# Editing a nanobody against a hemolysin-type calcium-binding repeat protein

The site on this hemolysin-type calcium-binding repeat-containing protein from Cognatiyoonia sediminum mixes two kinds of chemistry. Aliphatic side chains lie among acidic residues and glycine-rich loops, so a binder has to cover nonpolar surface without stranding carboxylates or backbone groups away from water. The binder here is a 118-residue nanobody.

Target sequence: MLIPLKGIFGDDTLDGGAGADHLFGGAGHDELYGGDDLDRDFLNGGSGSDVLTAGANDHLNGGAGADVFVIPIKADAVVDDYDATQDQLEVLYVVDTAPTLYLENNSEGLSLIAGDETVATFSHGTPIDLSQIKLIAA

Starting nanobody: QVQLQESGGGLVQAGGSLRLSCAGSGRTSRILAMAWFRQAPGKEREFVSSIIFPGGFIVYRDSVKGRFTIARDNAANAVYLQMNSLKPEDTAVYYCAALVLGEEGPYWGQGTQVTVSS

Backbone model:
Amino acid sequence: MLIPLKGIFGDDTLDGGAGADHLFGGAGHDELYGGDDLDRDFLNGGSGSDVLTAGANDHLNGGAGADVFVIPIKADAVVDDYDATQDQLEVLYVVDTAPTLYLENNSEGLSLIAGDETVATFSHGTPIDLSQIKLIAA
Amino acid sequence: QVQLQESGGGLVQAGGSLRLSCAGSGRTSRILAMAWFRQAPGKEREFVSSIIFPGGFIVYRDSVKGRFTIARDNAANAVYLQMNSLKPEDTAVYYCAALVLGEEGPYWGQGTQVTVSS
Repeated sequence: MLIPLKGIFGDDTLDGGAGADHLFGGAGHDELYGGDDLDRDFLNGGSGSDVLTAGANDHLNGGAGADVFVIPIKADAVVDDYDATQDQLEVLYVVDTAPTLYLENNSEGLSLIAGDETVATFSHGTPIDLSQIKLIAA
Repeated sequence: QVQLQESGGGLVQAGGSLRLSCAGSGRTSRILAMAWFRQAPGKEREFVSSIIFPGGFIVYRDSVKGRFTIARDNAANAVYLQMNSLKPEDTAVYYCAALVLGEEGPYWGQGTQVTVSS
């Protein structure tokens, strides 16, 4: 079920929960969570510096400002507007073994791969610096 | 800001079952993942299982697959480890860990002893 969640002003925390959701942070420094299910959610941070945490198959748009994308290793997310000059990527992985990261171009865009898993896909030509990606052991 | 308390350990015969619980308290709304580790005497702490909250992704150490099940209580920031078909080599102190958004390193609980006798 698609249920839009919207912040307006101030620093908001939005959690889509179950089901496919559309989350809009609005202005301020917002925290958006796609949820813990496999349904595709759409997260838009809006303006300000936001933190967007992807669930499985989620689509992320940070909006204006310096945003943080927190993406689980198996998410297969799409990041629509990554800005390498101000945004940050944090990849959550299983503690047992830190993954080797690569970039692969394909018909969908530029994909960030960890081991055998697609973490996220970005627009073609996005200048991703693997050394700046924060790996977070779960 | 986050405190973890394990419970459910004890003495059990080989082939038996135990259920461990880990309850988080404090500022738990930003927990991104919880995991179980264990440490046997004279050995290094080793990974057992984890659940990454966004996406619900679960991983097990190979030696416990099919015997152990991790589950999350979404209403409480708590995880459980159901341990079935226990073996003497599962004897260890079991630790809960939580990864919190924006903070370095995991928070750790104090541990709970699991002893499996033959």

Nothing here is measured: every structure and every effect on binding is a computed prediction. Residues are numbered sequentially along each chain, with no antibody numbering scheme. All edits are in the binder, and each mutant is compared with the baseline, the best design up to that point.

## 1. P106R

Binder Pro106, in CDR3, has no steady contact with the target. With P106R introduced, the predicted affinity rises, and this mutant becomes the baseline.

Arg106 grazes target Val95, Ala137 and Ala138. Binder Phe47 gains target Val95 and binder Pro54 gains target Tyr33, while binder Ile52 loses target Leu92. A long cationic side chain may suit this acidic target, though its direct contacts are light.

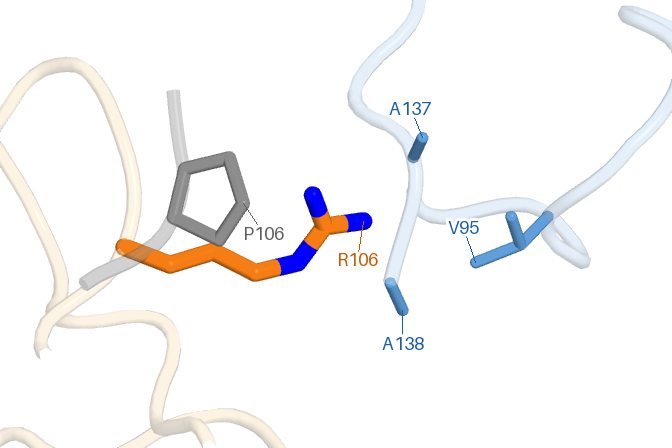
P106R beside target Val95, Ala137 and Ala138, with the old side chain gray, the new one orange and target residues blue. The close-ups each come from a single predicted structure, whose polar contacts are dashed; only those that persist from model to model count as bonds in the text.

## 2. P54E, L99F

Binder Pro54 in CDR2 rests on target Tyr33, Thr53 and Pro72, and binder Leu99 on target Ile136 and Ala138. Once both edits are introduced, the nanobody is predicted to bind more weakly, so the baseline stays.

Glu54 hydrogen-bonds to the backbone of target Gly35 but loses target Pro72, while Phe99 trades target Ala138 for Leu92. Placing a carboxylate near an acidic loop may cost more than the hydrogen bond returns, though either edit could be responsible.

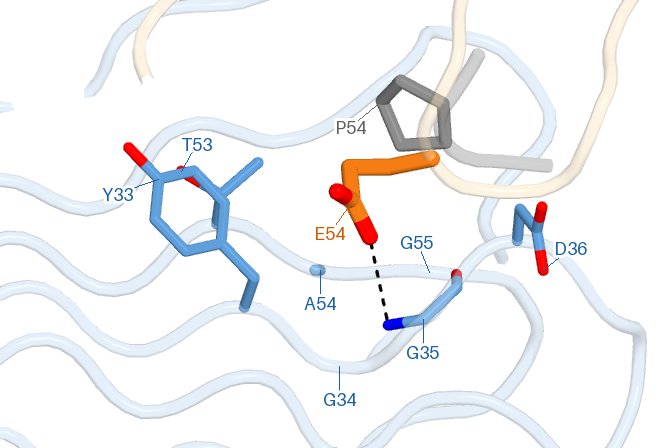
P54E among target Tyr33, Gly35, Asp36 and Thr53.

## 3. P54L

The same proline, seated on target Tyr33, Thr53 and Pro72, now changes alone. P54L is predicted to weaken binding and is dropped.

Leu54 keeps only target Thr53, although binder Leu101 picks up target Tyr33. Hydrophobicity alone seems insufficient: the compact proline ring probably both fits the surface and shapes the loop.

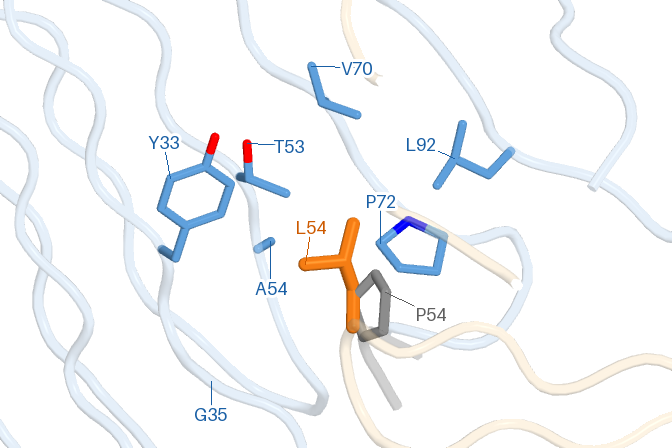
P54L with target Tyr33, Thr53 and Pro72.

## 4. L32Y, G56P, V59L

Binder Leu32 contacts target Leu92, binder Gly56 brushes target Asp36, and binder Val59 meets target Val94. With these edits introduced, predicted affinity falls sharply, and the baseline stands.

No reliable bound arrangement emerges. Tyrosine may crowd the site, or proline may distort CDR2, but their effects cannot be separated.

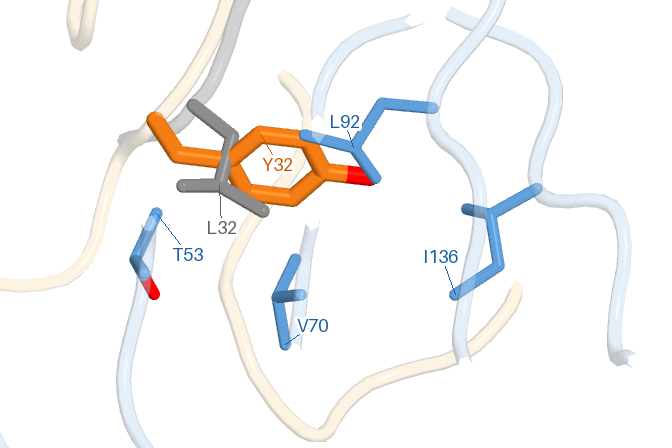
L32Y near target Thr53, Val70, Leu92 and Ile136.

## 5. E104T

Binder Glu104 forms a salt bridge with target Lys134. Once E104T is introduced, the nanobody is expected to bind about as tightly as before, and the baseline is unchanged.

Thr104 has no steady contact, and binder Phe47 loses target Val95. The salt bridge apparently contributes little, as is common for ion pairs exposed to water.

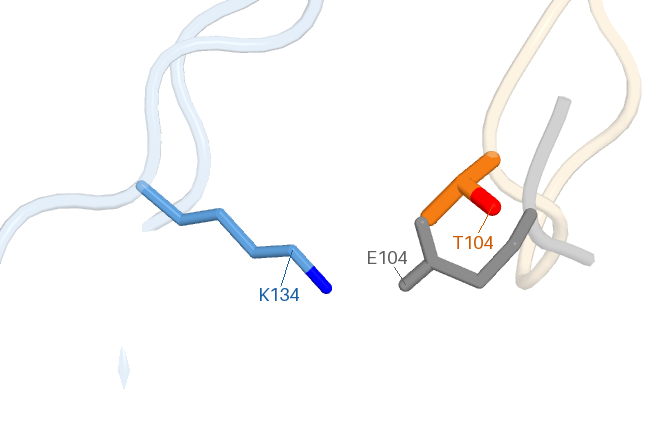
E104T beside target Lys134.

## 6. L32P, F53W, R106I

Binder Leu32 sits against target Leu92. Binder Phe53 lightly touches target Tyr33 and Asp36, and binder Arg106 skims target Val95, Ala137 and Ala138. These edits are predicted to weaken binding greatly, and none is kept.

The complex is too uncertain to read contacts from. Proline could bend CDR1, and removing the arginine may forfeit the earlier gain.

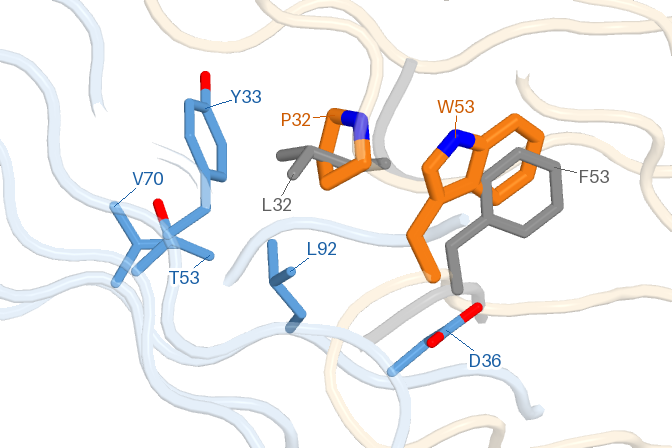
L32P and F53W with target Tyr33, Asp36 and Leu92.

## 7. I52L, F53G, F57W

In CDR2, Ile52 contacts target Pro72 and Ala138, Phe53 grazes target Tyr33 and Asp36, and Phe57 lies against target Lys74. With all three replaced, computed affinity drops steeply, so the baseline holds.

The mutant has no dependable placement on the target. Glycine may loosen the loop just as two of its contact residues change shape.

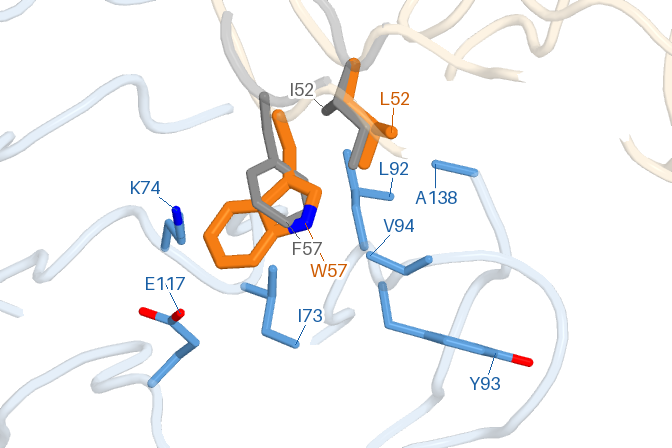
F57W and I52L, laid onto the earlier design's pose, near target Lys74, Leu92, Val94 and Ala138.

## 8. S50V, G56S, E103D

Binder Ser50 and Gly56 make faint contact with target Ala138 and Asp36, respectively, while binder Glu103 has no steady partner. Once these edits are introduced, the nanobody is predicted to bind more tightly, and all three enter the baseline.

Val50 packs against target Val94, and Ser56 hydrogen-bonds to the backbone of target Asp36. Asp103 remains unengaged. The new nonpolar and polar pairings plausibly outweigh two lost contacts, binder Ala33 with target Ala138 and binder Phe47 with target Val95.

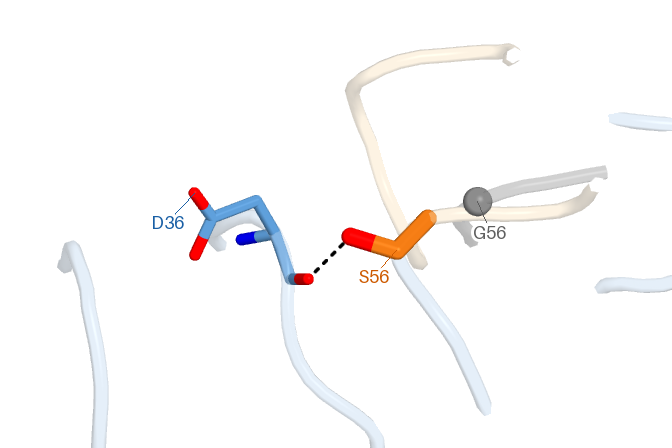
G56S beside target Asp36.

## 9. L32V, F57E

Binder Leu32 touches target Leu92, and binder Phe57 spans target Ala56, Pro72, Lys74 and Ala75. The pair of edits is predicted to weaken binding and is discarded.

Val32 still reaches target Leu92. Glu57 forms a salt bridge with target Lys74 but abandons the ring's other partners, and binder Ile52 loses target Pro72. An ion pair seems a poor exchange for broad aromatic packing, though the shorter valine may also matter.

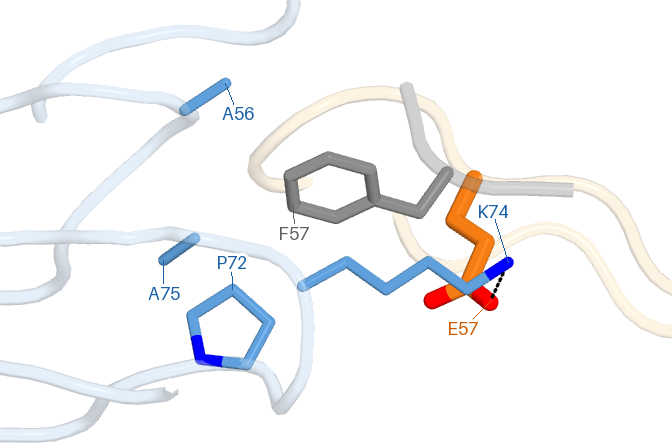
F57E with target Ala56, Pro72, Lys74 and Ala75.

## 10. V50S, D103E, R106Y

Binder Val50 rests on target Val94, binder Asp103 has no steady contact, and binder Arg106 brushes target Ala137 and Ala138. With these edits introduced, predicted affinity falls, leaving the baseline in place.

Ser50 hydrogen-bonds to the backbone of target Ala138, Tyr106 packs against that same residue, and Glu103 stays free. The contacts lost in mutant 8 also return. Giving up the valine packing or the positive charge may outweigh these gains.

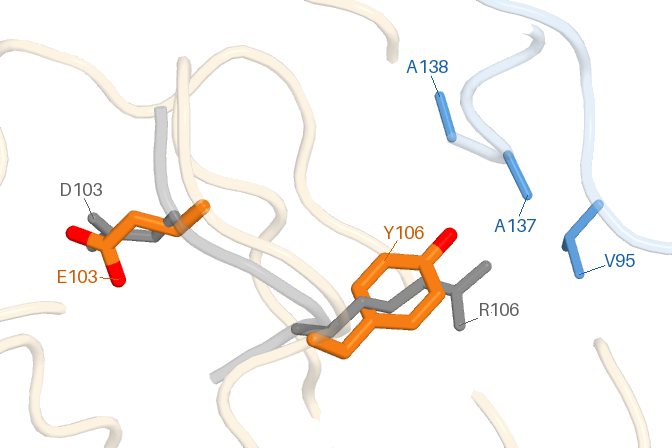
R106Y and D103E with target Val95, Ala137 and Ala138.

## 11. R30K, P54R, G55K

Binder Arg30 forms a salt bridge with target Glu31, binder Pro54 contacts target Thr53 and Pro72, and binder Gly55 makes a backbone-to-backbone hydrogen bond with target Gly35. Once these edits are introduced, the nanobody is predicted to bind far more weakly, and the mutant is set aside.

No credible complex is obtained. Although the target is acidic, this close-fitting turn may have no room for long cationic side chains.

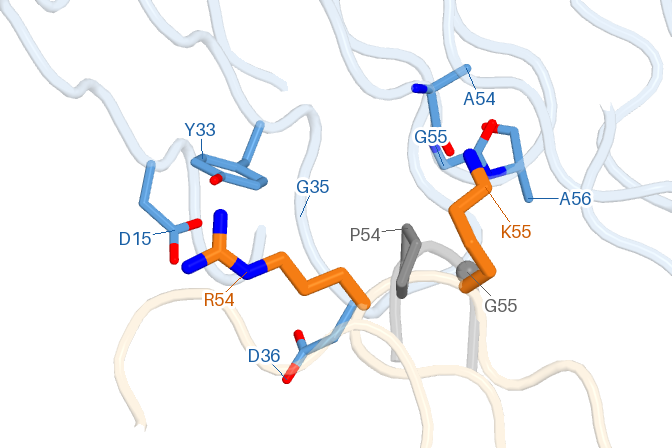
G55K and P54R, laid onto the earlier design's pose, near target Tyr33, Gly35 and Asp36.

## 12. L32F, S56A

Binder Leu32 meets target Leu92, and binder Ser56 hydrogen-bonds to the backbone of target Asp36. These edits are predicted to weaken binding markedly, so neither is retained.

Phe32 reaches target Leu92 and Ile136, but binder Leu99 loses target Ile136 and binder Leu101 loses target Val51. Ala56 only grazes target Asp36, which gains a hydrogen bond from binder Asn74. The larger ring may displace CDR3, compounding the loss of the serine hydroxyl.

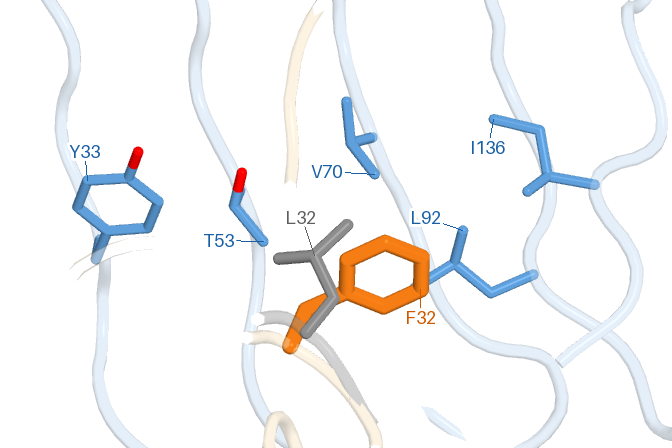
L32F among target Val70, Leu92 and Ile136.

## 13. I52L, F53S, L101K

Binder Ile52 lies on target Pro72 and Ala138, binder Phe53 skims target Gly35 and Asp36, and binder Leu101 covers target Tyr33 and Val51. With these edits introduced, modelled affinity falls sharply, and the baseline remains.

The binding geometry is unresolved. Lysine may suit the nonpolar patch poorly, but mutant 7 also combines I52L with loss of the Phe53 ring, which suggests a shared cause.

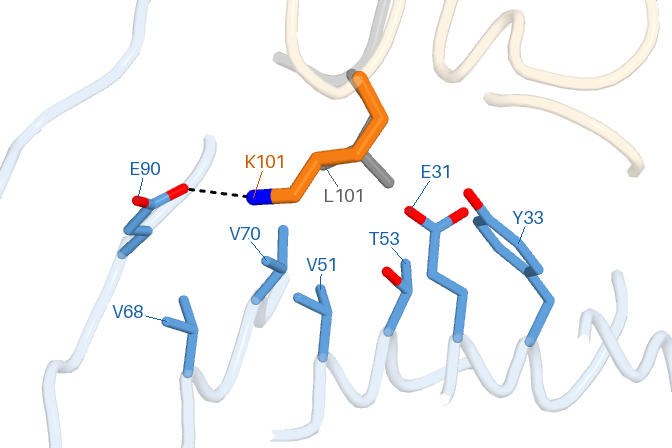
L101K near target Glu31, Tyr33 and Val51.

## 14. V59Y, E104T

Binder Val59 contacts target Val94, and binder Glu104 now only brushes target Lys134. Once these edits are introduced, the nanobody becomes a tighter predicted binder, and both join the baseline.

Tyr59 keeps target Val94 and adds Lys74, Thr104 grazes target Lys134, and binder Phe47 regains target Val95. Since E104T alone made little difference earlier, the tyrosine's reach is a plausible contributor, although the background has changed.

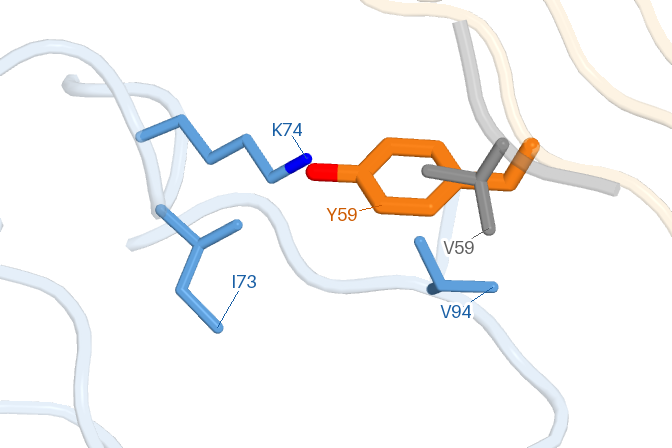
V59Y with target Ile73, Lys74 and Val94.

## 15. R30N, P54V, S56N

Binder Arg30 pairs with target Glu31, binder Pro54 rests on target Thr53 and Pro72, and binder Ser56 bonds to the backbone of target Asp36. These edits are predicted to weaken binding and are not carried forward.

Asn30 only grazes target Glu31 and Tyr33, and Asn56 only grazes target Asp36. Val54 contacts target Thr53, Ala54 and Gly55 but misses Pro72. Losing a salt bridge, a hydrogen bond and the proline's fit probably adds up.

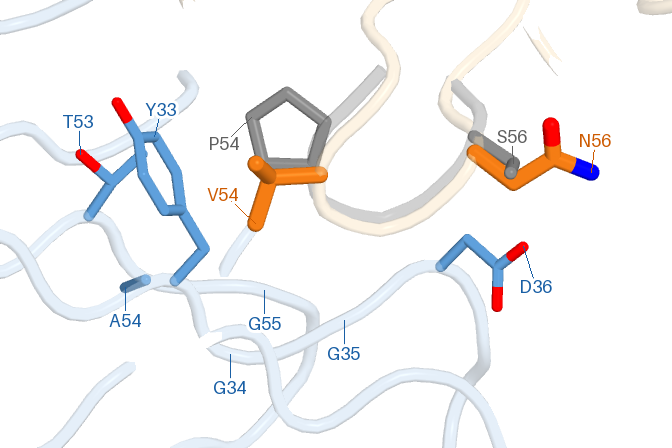
P54V and S56N with target Asp36, Thr53, Ala54 and Gly55.

## 16. L32Q, I52N, G55S

Binder Leu32 contacts target Leu92, binder Ile52 contacts target Pro72 and Ala138, and binder Gly55 bonds to the backbone of target Gly35. With these edits introduced, predicted affinity drops greatly, and the baseline is kept.

The mutant cannot be placed with confidence. Amides would pay to shed water against these nonpolar partners, and serine may strain the turn.

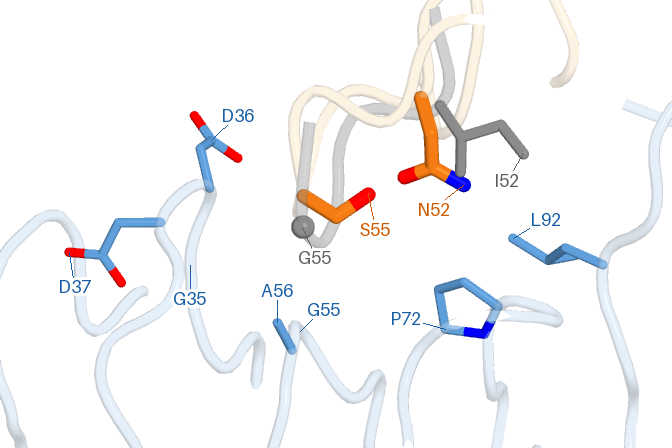
G55S and I52N, laid onto the earlier design's pose, near target Gly35, Pro72 and Leu92.

## 17. Y59V, V100A, G105E

Binder Tyr59 lies against target Lys74 and Val94, while binder Val100 and Gly105 have no steady contacts. Once these edits are introduced, the nanobody is predicted to bind more tightly, and this mutant becomes the baseline.

Val59 keeps only target Val94, and neither Ala100 nor Glu105 engages the target. Binder Arg30 adds a salt bridge to target Asp15 and packing on target Tyr33, and binder Ala33 regains target Ala138. Binder Phe37, Phe47 and Val50 lose target Val95, Asp96 and Ala138, respectively. The edited residues' contacts do not explain the gain; CDR3 may settle differently. Tyrosine at 59 appears dispensable.

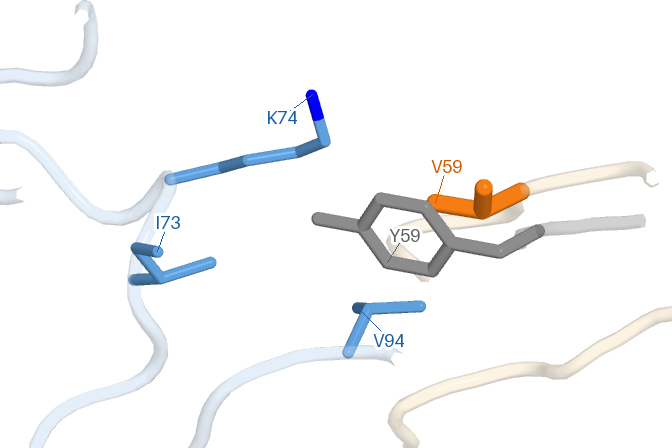
Y59V with target Ile73, Lys74 and Val94.

## 18. G55R, T104I

Binder Gly55 hydrogen-bonds to the backbone of target Gly35, and binder Thr104 now rests on target Ile136. These edits are predicted to weaken binding severely and are dropped.

No trustworthy pose results. Isoleucine seems a reasonable neighbor for target Ile136, so suspicion falls on crowding at position 55, though neither edit is tested alone.

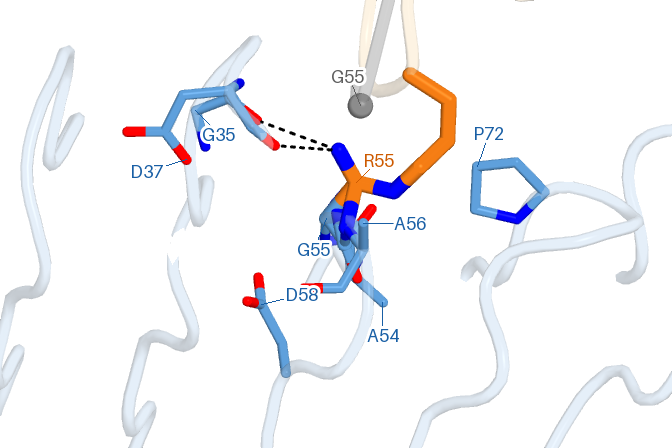
G55R near target Gly35, Asp37, Ala54 and Ala56.

## What the predictions favor

Mutant 17 is the best design overall, with a confidently modelled interface and far stronger predicted binding than the start. It carries S50V, G56S, V100A, E103D, E104T, G105E and P106R.

Final nanobody: QVQLQESGGGLVQAGGSLRLSCAGSGRTSRILAMAWFRQAPGKEREFVSVIIFPGSFIVYRDSVKGRFTIARDNAANAVYLQMNSLKPEDTAVYYCAALALGDTERYWGQGTQVTVSS

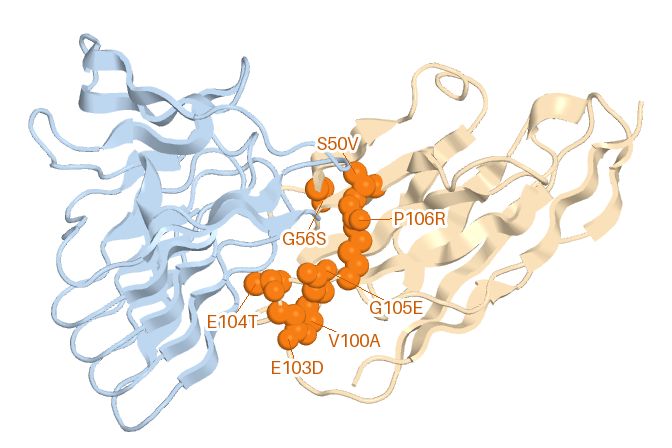
The final complex, with the target pale blue, the binder pale orange and side chains that differ from the start as orange spheres.

The predictions favor a nonpolar core of moderately sized side chains. Binder Leu32 covers target Leu92, Ile52 covers target Pro72 and Ala138, Leu99 covers target Ile136 and Ala138, and Leu101 covers target Val51. Binder Phe47, Val50 and Val59 gather around target Val94, while Phe57 spreads its ring over target Ala56, Pro72, Lys74 and Ala75.

Against the target's Gly35 and Asp36 loop, they favor a compact turn: binder Pro54 for shape, with Gly55 and Ser56 for backbone hydrogen bonds. Around the core, binder arginines meet target carboxylates. Arg30 pairs with target Asp15 and Glu31, and Arg72 with target Asp36. In the final model, Arg106 pairs with target Asp96 and bonds to the backbone of target Ala138.

The predictions disfavor replacing binder Pro54 or Gly55, putting aromatic bulk at binder position 32, and trading nonpolar packing for polar or charged groups. Among these warnings, only Pro54 has the support of an edit made alone; the others are inferred from combinations.